Student: The target is a MobA-like NTP transferase domain-containing protein from Acidimicrobiales: MPPSSFRNISLQTCLPATNNLKTRKNGCVTFEGATVGILLAAGAGTRFTADEHKLHASIGGTAVWKHSLQQLLAAQIGPTIVVTGATSLGLRPYGVHEVHNPDWAQGQATSLLAGITFAKHHRAAAAVIGLADQPGISPEAWQRVATTDAIIATASYDGEPGHPVRVDASLWPQLPQTGDFGARALLRKYEYLVERIPCPGSPFDIDTTKDLDEWLKQSPTSSP

The starting minibinder has 63 residues: QDEDGFYELTLSNEDDDGELVIDANTPPEKALKQIKKFFKSFGVEEDSDELDEVIEEYKSLSQ

Predicted structure:
């Protein structure tokens, strides 16, 4: 890769209300009172960089995360944050807030915290969290979970909890700092508060090229 | 106490406008490691002048 000085770089600080232009710049981009969607995509692409699946980027991991993102965007729940890590995904056309998690390899909790930190500093009221490797999560599931008033809610698929998960900002300090469970960890800790929302769709995970092949075989949506 | 300070670093290329958000309470050695990883994810070499400038600015602001 040629060493281009990256096109734009800026470092900004946003300090509590007593501060300068950087606070104003961040204040102009605000989610105050909004429920935001967070798509965890920090591992997207790494499982599809092996030689056998490098036939075309649009077929591999980008196809899976792209479907998931399109489902979230179709739900129109509010501002959308996509958390990246292992690789850039080409998100500029989607009009989303691309937040990088440099600690992506340390587990899903770090990716969720990266997205929540961004949402918190832009004053969102709640977050609805989903995974980029679950393209079967429908726009209706995102919408139903996003519109509840519960402090914590989870989609339910035939009685089984799954994504998306909604977490009110009041519970964000309770999110785990490490591990692979992210928002799902709160479902157990706060079981007595959890609202289970019946949803259509499928939370089938796609973690490997084998899973992708299986998903594509089952899906009738491939264009002629 | 809700300390609301944070640092936001933006890197852009043809396809992406990536943001790294560092809570002001993040230990400096951890923050520097995250900044270096972020630059690496955008293909910027560890010995680049651009990375050095950001590191120095972060150190100045985080005092």
């Amino acid at each position: 890769m040629p060493p281009s000085s990256f096109r734009n770089i800026s470092l900004q600080t946003c300090l509590p209300a007593t501060n300068n232009l950087k606070t104003r710049k961040n204040g102009c981009v605000t989610f105050e009172g909004a429920t935001v969607g967070i798509l965890l995509a920090a591992g997207a692409g790494t499982r599809f960089t092996a030689d056998e699946h490098k036939l075309h980027a649009s077929i591999g991991g980008t196809a899976v995360w792209k479907h998931s993102l399109q489902q979230l965007l179709a739900a129109q729940i509010g501002p959308t944050i996509v958390v990246t890590g292992a690789t850039s995904l080409g998100l500029r056309p989607y009009g989303v807030h691309e937040v990088h998690n440099p600690d992506w390899a340390q587990g899903q909790a770090t990716s969720l915290l990266a997205g929540i930190t961004f949402a918190k500093h832009h004053r969102a009221a709640a977050a609805v969290i989903g995974l980029a490797d679950q393209p079967g999560i429908s726009p209706e599931a995102w919408q139903r979970v996003a519109t509840t008033d519960a402090i914590i809610a989870t989609a339910s698929y035939d009685g089984e909890p799954g994504h998306p998960v909604r977490v009110d900002a009041s519970l964000w300090p309770q999110l785990p700092q490490t591990g692979d469970f992210g928002a799902r960890a709160l479902l157990r800790k706060y079981e007595y508060l959890v609202e289970r929302i019946p949803c259509p769709g499928s939370p089938f995970d796609i973690d490997t090229t084998k899973d992708l092949d299986e998903w594509l075989k089952q899906s009738p949506t491939s264009s002629p | 106490q809700d300390e609301d300070g944070f640092y936001e670093l933006t890197l852009s290329n043809e396809d992406d406008d990536g943001e790294l958000v560092i809570d002001a309470n993040t230990p400096p050695e951890k923050a520097l490691k995250q900044i270096k990883k972020f630059f690496k994810s955008f293909g910027v070499e560890e010995d680049s002048d651009e990375l050095d400038e950001v590191i120095e600015e972060y150190k100045s602001l985080s005092q």

Where do they meet?

Tutor: The binder's first strand pairs with target residues R7 to C14, and its second with E98 and H100. The turn between them meets target G90 to R92, and two binder helices add side-chain contacts. These structures and the binding effects, however plausible, are computed rather than measured.

Student: Call the best design so far the template. Do the replacements F6→W and V44→F damage its binding?

Tutor: They don't; predicted binding improves, and this variant becomes the template. On the first strand, W6 keeps target C14 and H121 and also reaches L15 and P16. Loop residue F44 adds target P2 and P3 to its contact with F6. Either larger ring may help by covering more nonpolar surface.

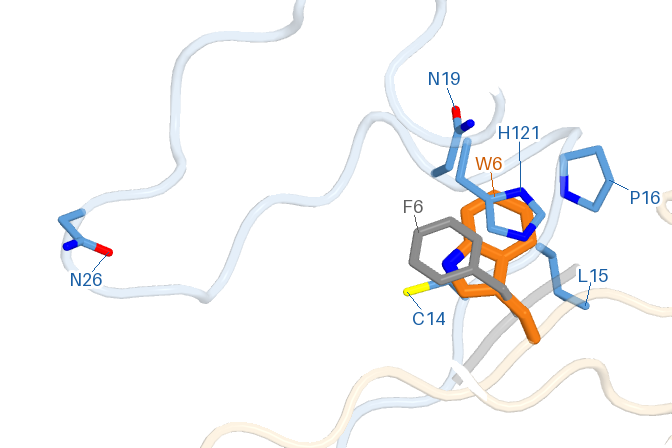
F6→W, old side chain gray and new orange, with target residues including C14, L15, P16 and H121 in blue. Each close-up shows one of several predicted models, with close polar atoms joined by dashes; the text follows the consensus of the predictions, so the two can differ.

Student: True or false: the variant with D2→N and D16→L binds less tightly than the template.

Tutor: True, far less tightly in the prediction. Binder position 2 trades a salt bridge with target K120 for contact with L15. At the start of the second strand, leucine cannot make aspartate's hydrogen bonds to target S88 and the G90 and L91 backbone.

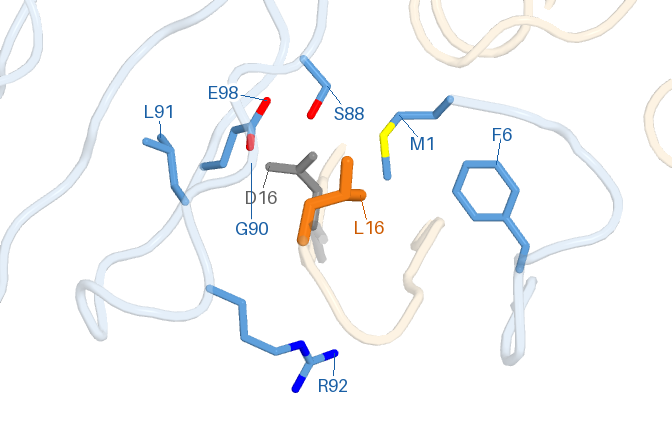
D16→L near target S88, G90, L91 and R92.

Student: Hypothetically, would D16→V with E50→F make binding worse or better?

Tutor: Much worse, as modelled. Valine touches target G90 but offers no side-chain hydrogen bonds. On the second helix, E50 lies against target P2 and I9, whereas F50 finds no lasting partner.

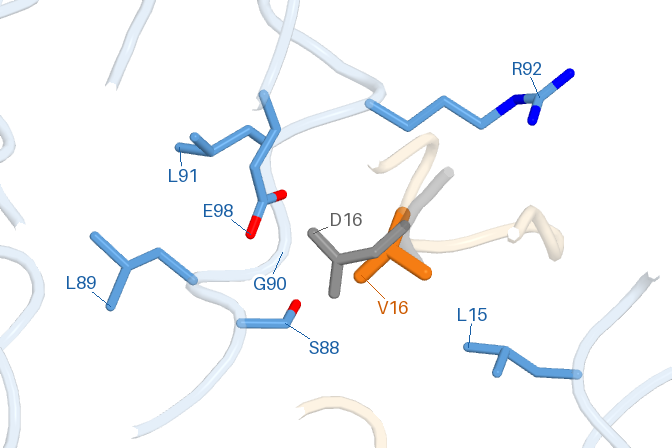
D16→V beside target S88 to R92 and E98.

Student: Could E8→H with F44→I give a tighter hold?

Tutor: No, a far looser hold is predicted. H8 keeps the first strand's backbone pairing but loses glutamate's contact with target C14 and hydrogen bond to H122. The smaller I44 retains target F6 without reaching P2 or P3.

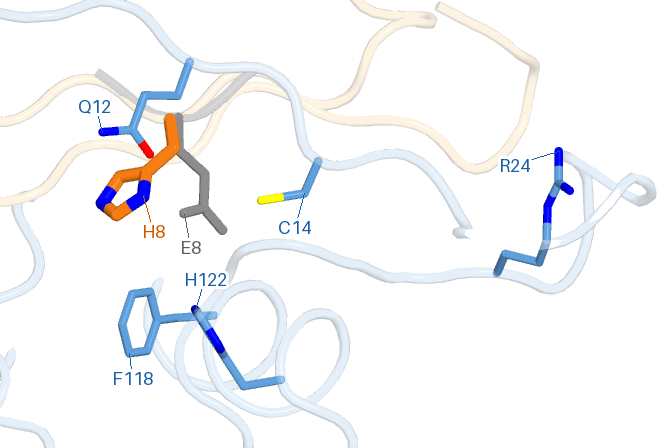
E8→H with target Q12, C14, F118 and H122.

Student: Would a variant with D4→T and F39→L be preferred over the template?

Tutor: No, the template is expected to bind far better. Binder loop position 4 only grazes the target either way. On the first helix, F39 rests against target I9, which leucine scarcely reaches, so lost packing is a plausible cause.

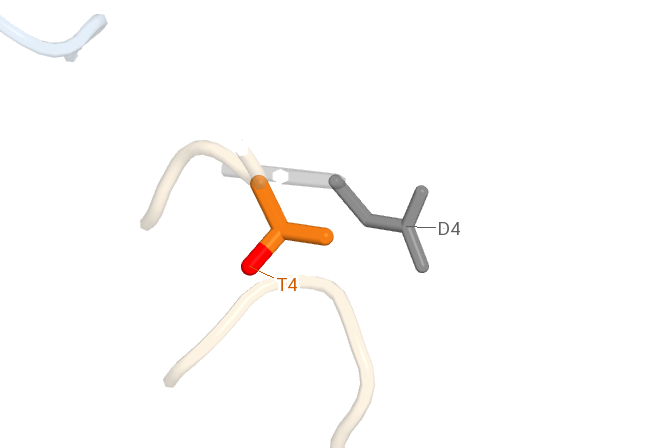
D4→T, with no target residue near enough to draw.

Student: Assess whether D16→E with S41→E damages binding.

Tutor: It does; predicted binding suffers greatly. The longer E16 keeps the charge but loses the hydrogen bonds to the target's G90 and L91 backbone, suggesting that reach matters. On the first helix, position 41 exchanges a backbone bond with target S88 for hydrogen bonds to H100 and W104.

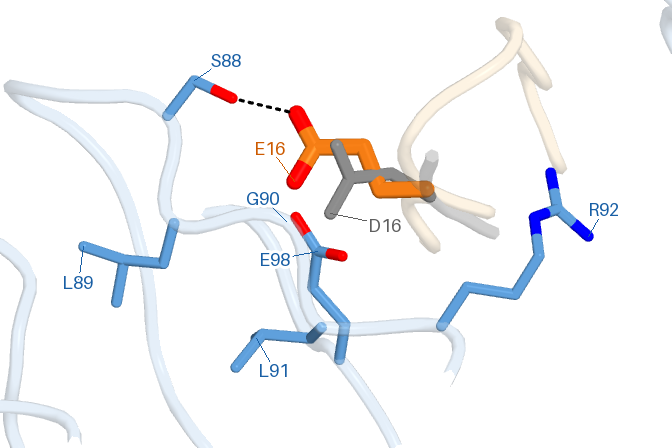
D16→E alongside target S88 to R92 and E98.

Student: True or false: E8→L with D17→W weakens binding.

Tutor: True, by a large computed margin. Like histidine, L8 loses target C14 and H122. On the second strand, W17 lies against target R92 but cannot replace aspartate's salt bridge to it. Nearby backbone bonds to target R7 and R92 also disappear.

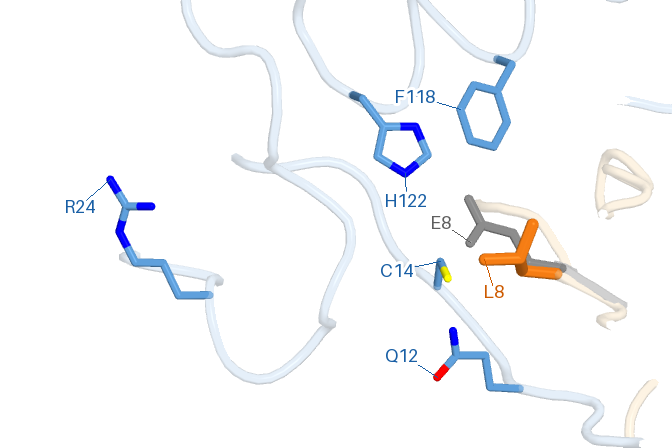
E8→L near target Q12, C14, F118 and H122.

Student: Would L11→P with Q34→F make this binder worse or better?

Tutor: Far worse, the prediction says. In the template, binder L11 touches target I9 and helix residue Q34 touches target P102. The variant cannot be placed reliably, so its contacts are unknown. Proline lacks a backbone NH and may disrupt the first strand.

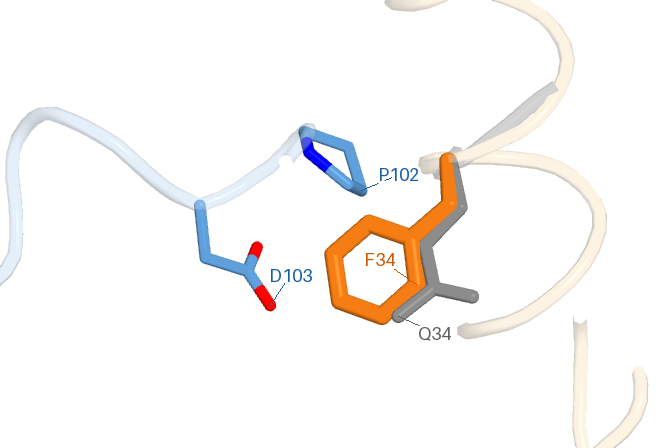
Q34→F, overlaid on the template's pose, with target P102 and D103.

Student: Could D16→S with E19→I tighten the hold?

Tutor: Yes, the modelled hold is tighter, and both replacements enter the template. S16 keeps a hydrogen bond to the target's G90 backbone while removing a negative charge beside target E98. I19 preserves the second strand's pairing and adds nonpolar contact with target F118. Either change could contribute.

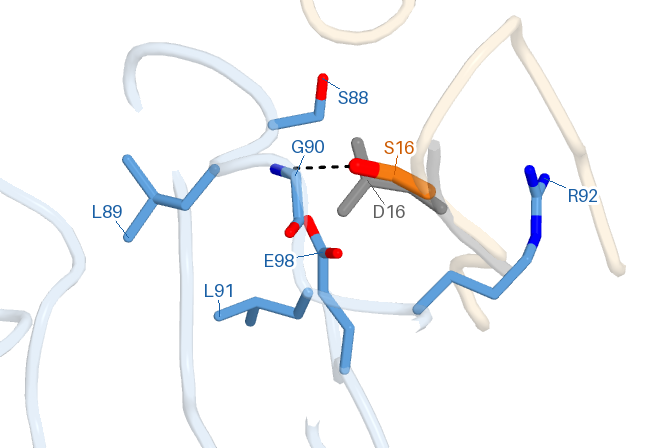
D16→S with target S88 to R92 and E98.

Student: Would a variant with T10→I and S12→D be preferred over this template?

Tutor: No; neither is predicted to bind better, so the template stays. Both first-strand positions keep their backbone pairing. Binder D12 gains a salt bridge to target R92 while binder D17 loses its own, perhaps an even trade.

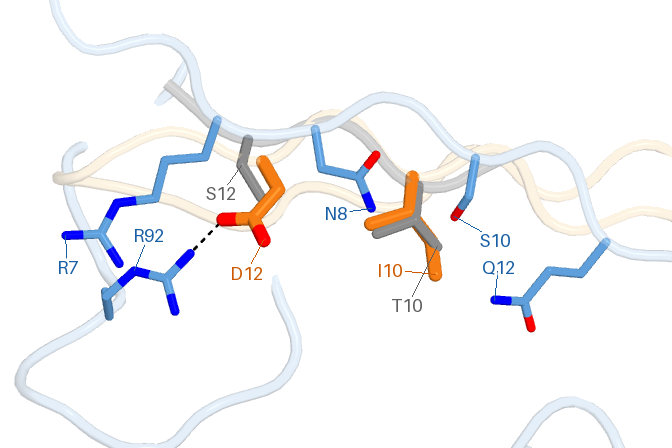
S12→D and T10→I with target R7, N8, S10, Q12 and R92.

Student: Assess whether W6→Y, T10→Y and S16→L together damage binding.

Tutor: They do; computed binding drops sharply. Y6 misses target L15 and P16, and leucine at binder position 16 loses the hydrogen bonds to target G90 and R92. Y10 adds contact with target Q12, apparently too little to compensate.

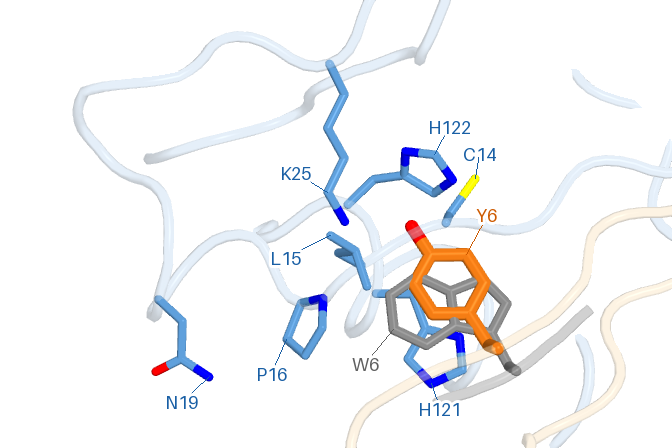
W6→Y near target C14, L15, P16 and H121.

Student: True or false: the variant with E8→D and S16→T binds less tightly.

Tutor: True, it is predicted to bind far less tightly, although both replacements are conservative. The shorter D8 loses target C14 and H122. T16 hydrogen-bonds to target S88 and E98 instead of the G90 backbone.

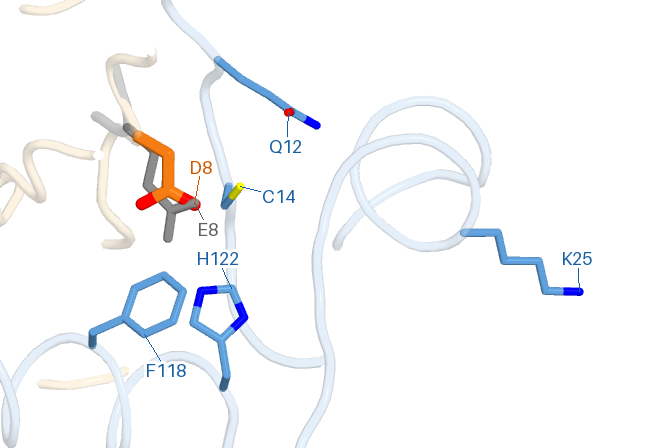
E8→D beside target Q12, C14, F118 and H122.

Student: Hypothetically, would E14→Q, F38→W and F44→A make binding worse or better?

Tutor: Worse, as modelled. Q14 in the turn keeps its backbone bond to target R92, and W38 on the first helix still meets target H100. F44 touches target I9 in this template, whereas alanine merely brushes R7, so that missing ring is a likely contributor.

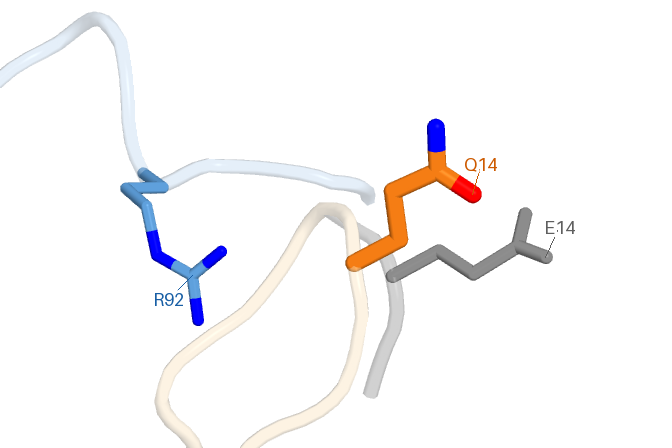
E14→Q with target R92.

Student: Could Y7→H with S16→W give a tighter hold?

Tutor: No, a looser one is expected. First-strand H7 keeps contact with target T13 and adds a hydrogen bond to it. But W16 loses the bond to target G90, and binder E14 loses its bond to target R92, suggesting that bulk unsettles the turn.

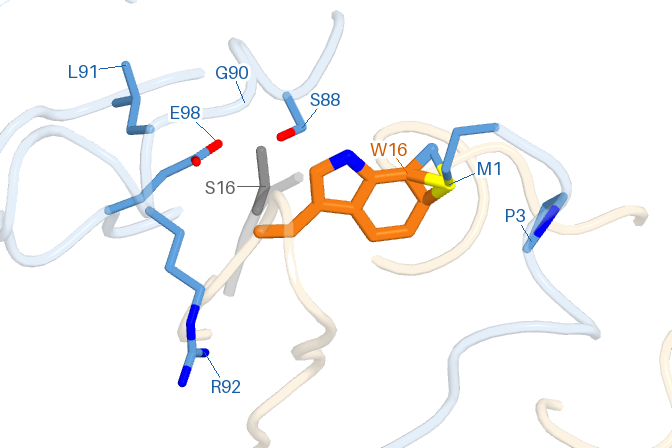
S16→W near target S88, G90, L91, R92 and E98.

Student: Would a variant with N13→T, D15→K and K37→S be preferred over the template?

Tutor: Yes, it is predicted to bind better and becomes the template. At the first strand's end, binder position 13 trades a hydrogen bond to target S88 for contact with S5. K15 loses contact with target G90 but keeps the turn's backbone bonds to L91 and R92. On the first helix, S37 still touches target P102 and adds a hydrogen bond to H100. No variant separates these contributions.

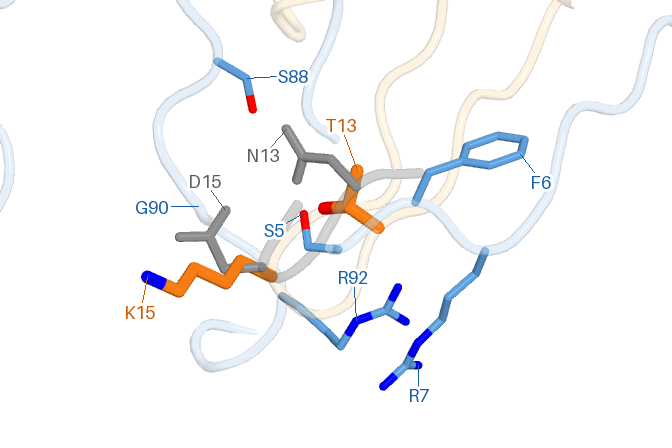
D15→K and N13→T with target S5, R7, S88, G90 and R92.

Student: Which design is best overall?

Tutor: That one, combining F6→W, N13→T, D15→K, D16→S, E19→I, K37→S and V44→F. It is predicted to bind far better than the start, with a confidently modelled interface: QDEDGWYELTLSTEKSDGILVIDANTPPEKALKQIKSFFKSFGFEEDSDELDEVIEEYKSLSQ

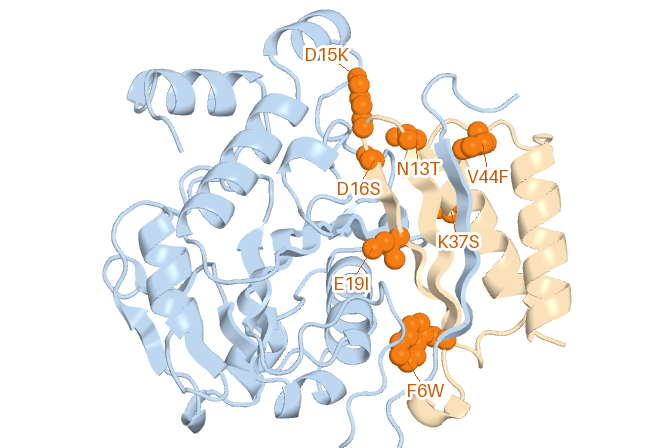
The final complex, target pale blue and binder pale orange, with side chains changed from the start as orange spheres.

Student: What does this target want from a binder?

Tutor: The predictions favor backbone pairing along both binder strands, with a turn that hydrogen-bonds to target G90 to R92. Around that frame they favor large rings: W6 against target L15 and P16, F39 against target I9, and F44 by the target's N-terminal segment. Nonpolar I19 suits target F118, and small, polar S37 suits target H100.

They also favor glutamate at binder position 8, reaching target C14 and H122, and an acidic partner such as D17 for target R92. Binder position 16 appears to need a short polar side chain that bonds to the target's G90 backbone, as serine and aspartate do.

Because replacements come in groups, each preference is an inference. On that basis, the predictions favor avoiding nonpolar, branched or longer side chains at binder position 16, smaller ones at 6, 39 and 44, loss of glutamate at 8, and proline within the first strand.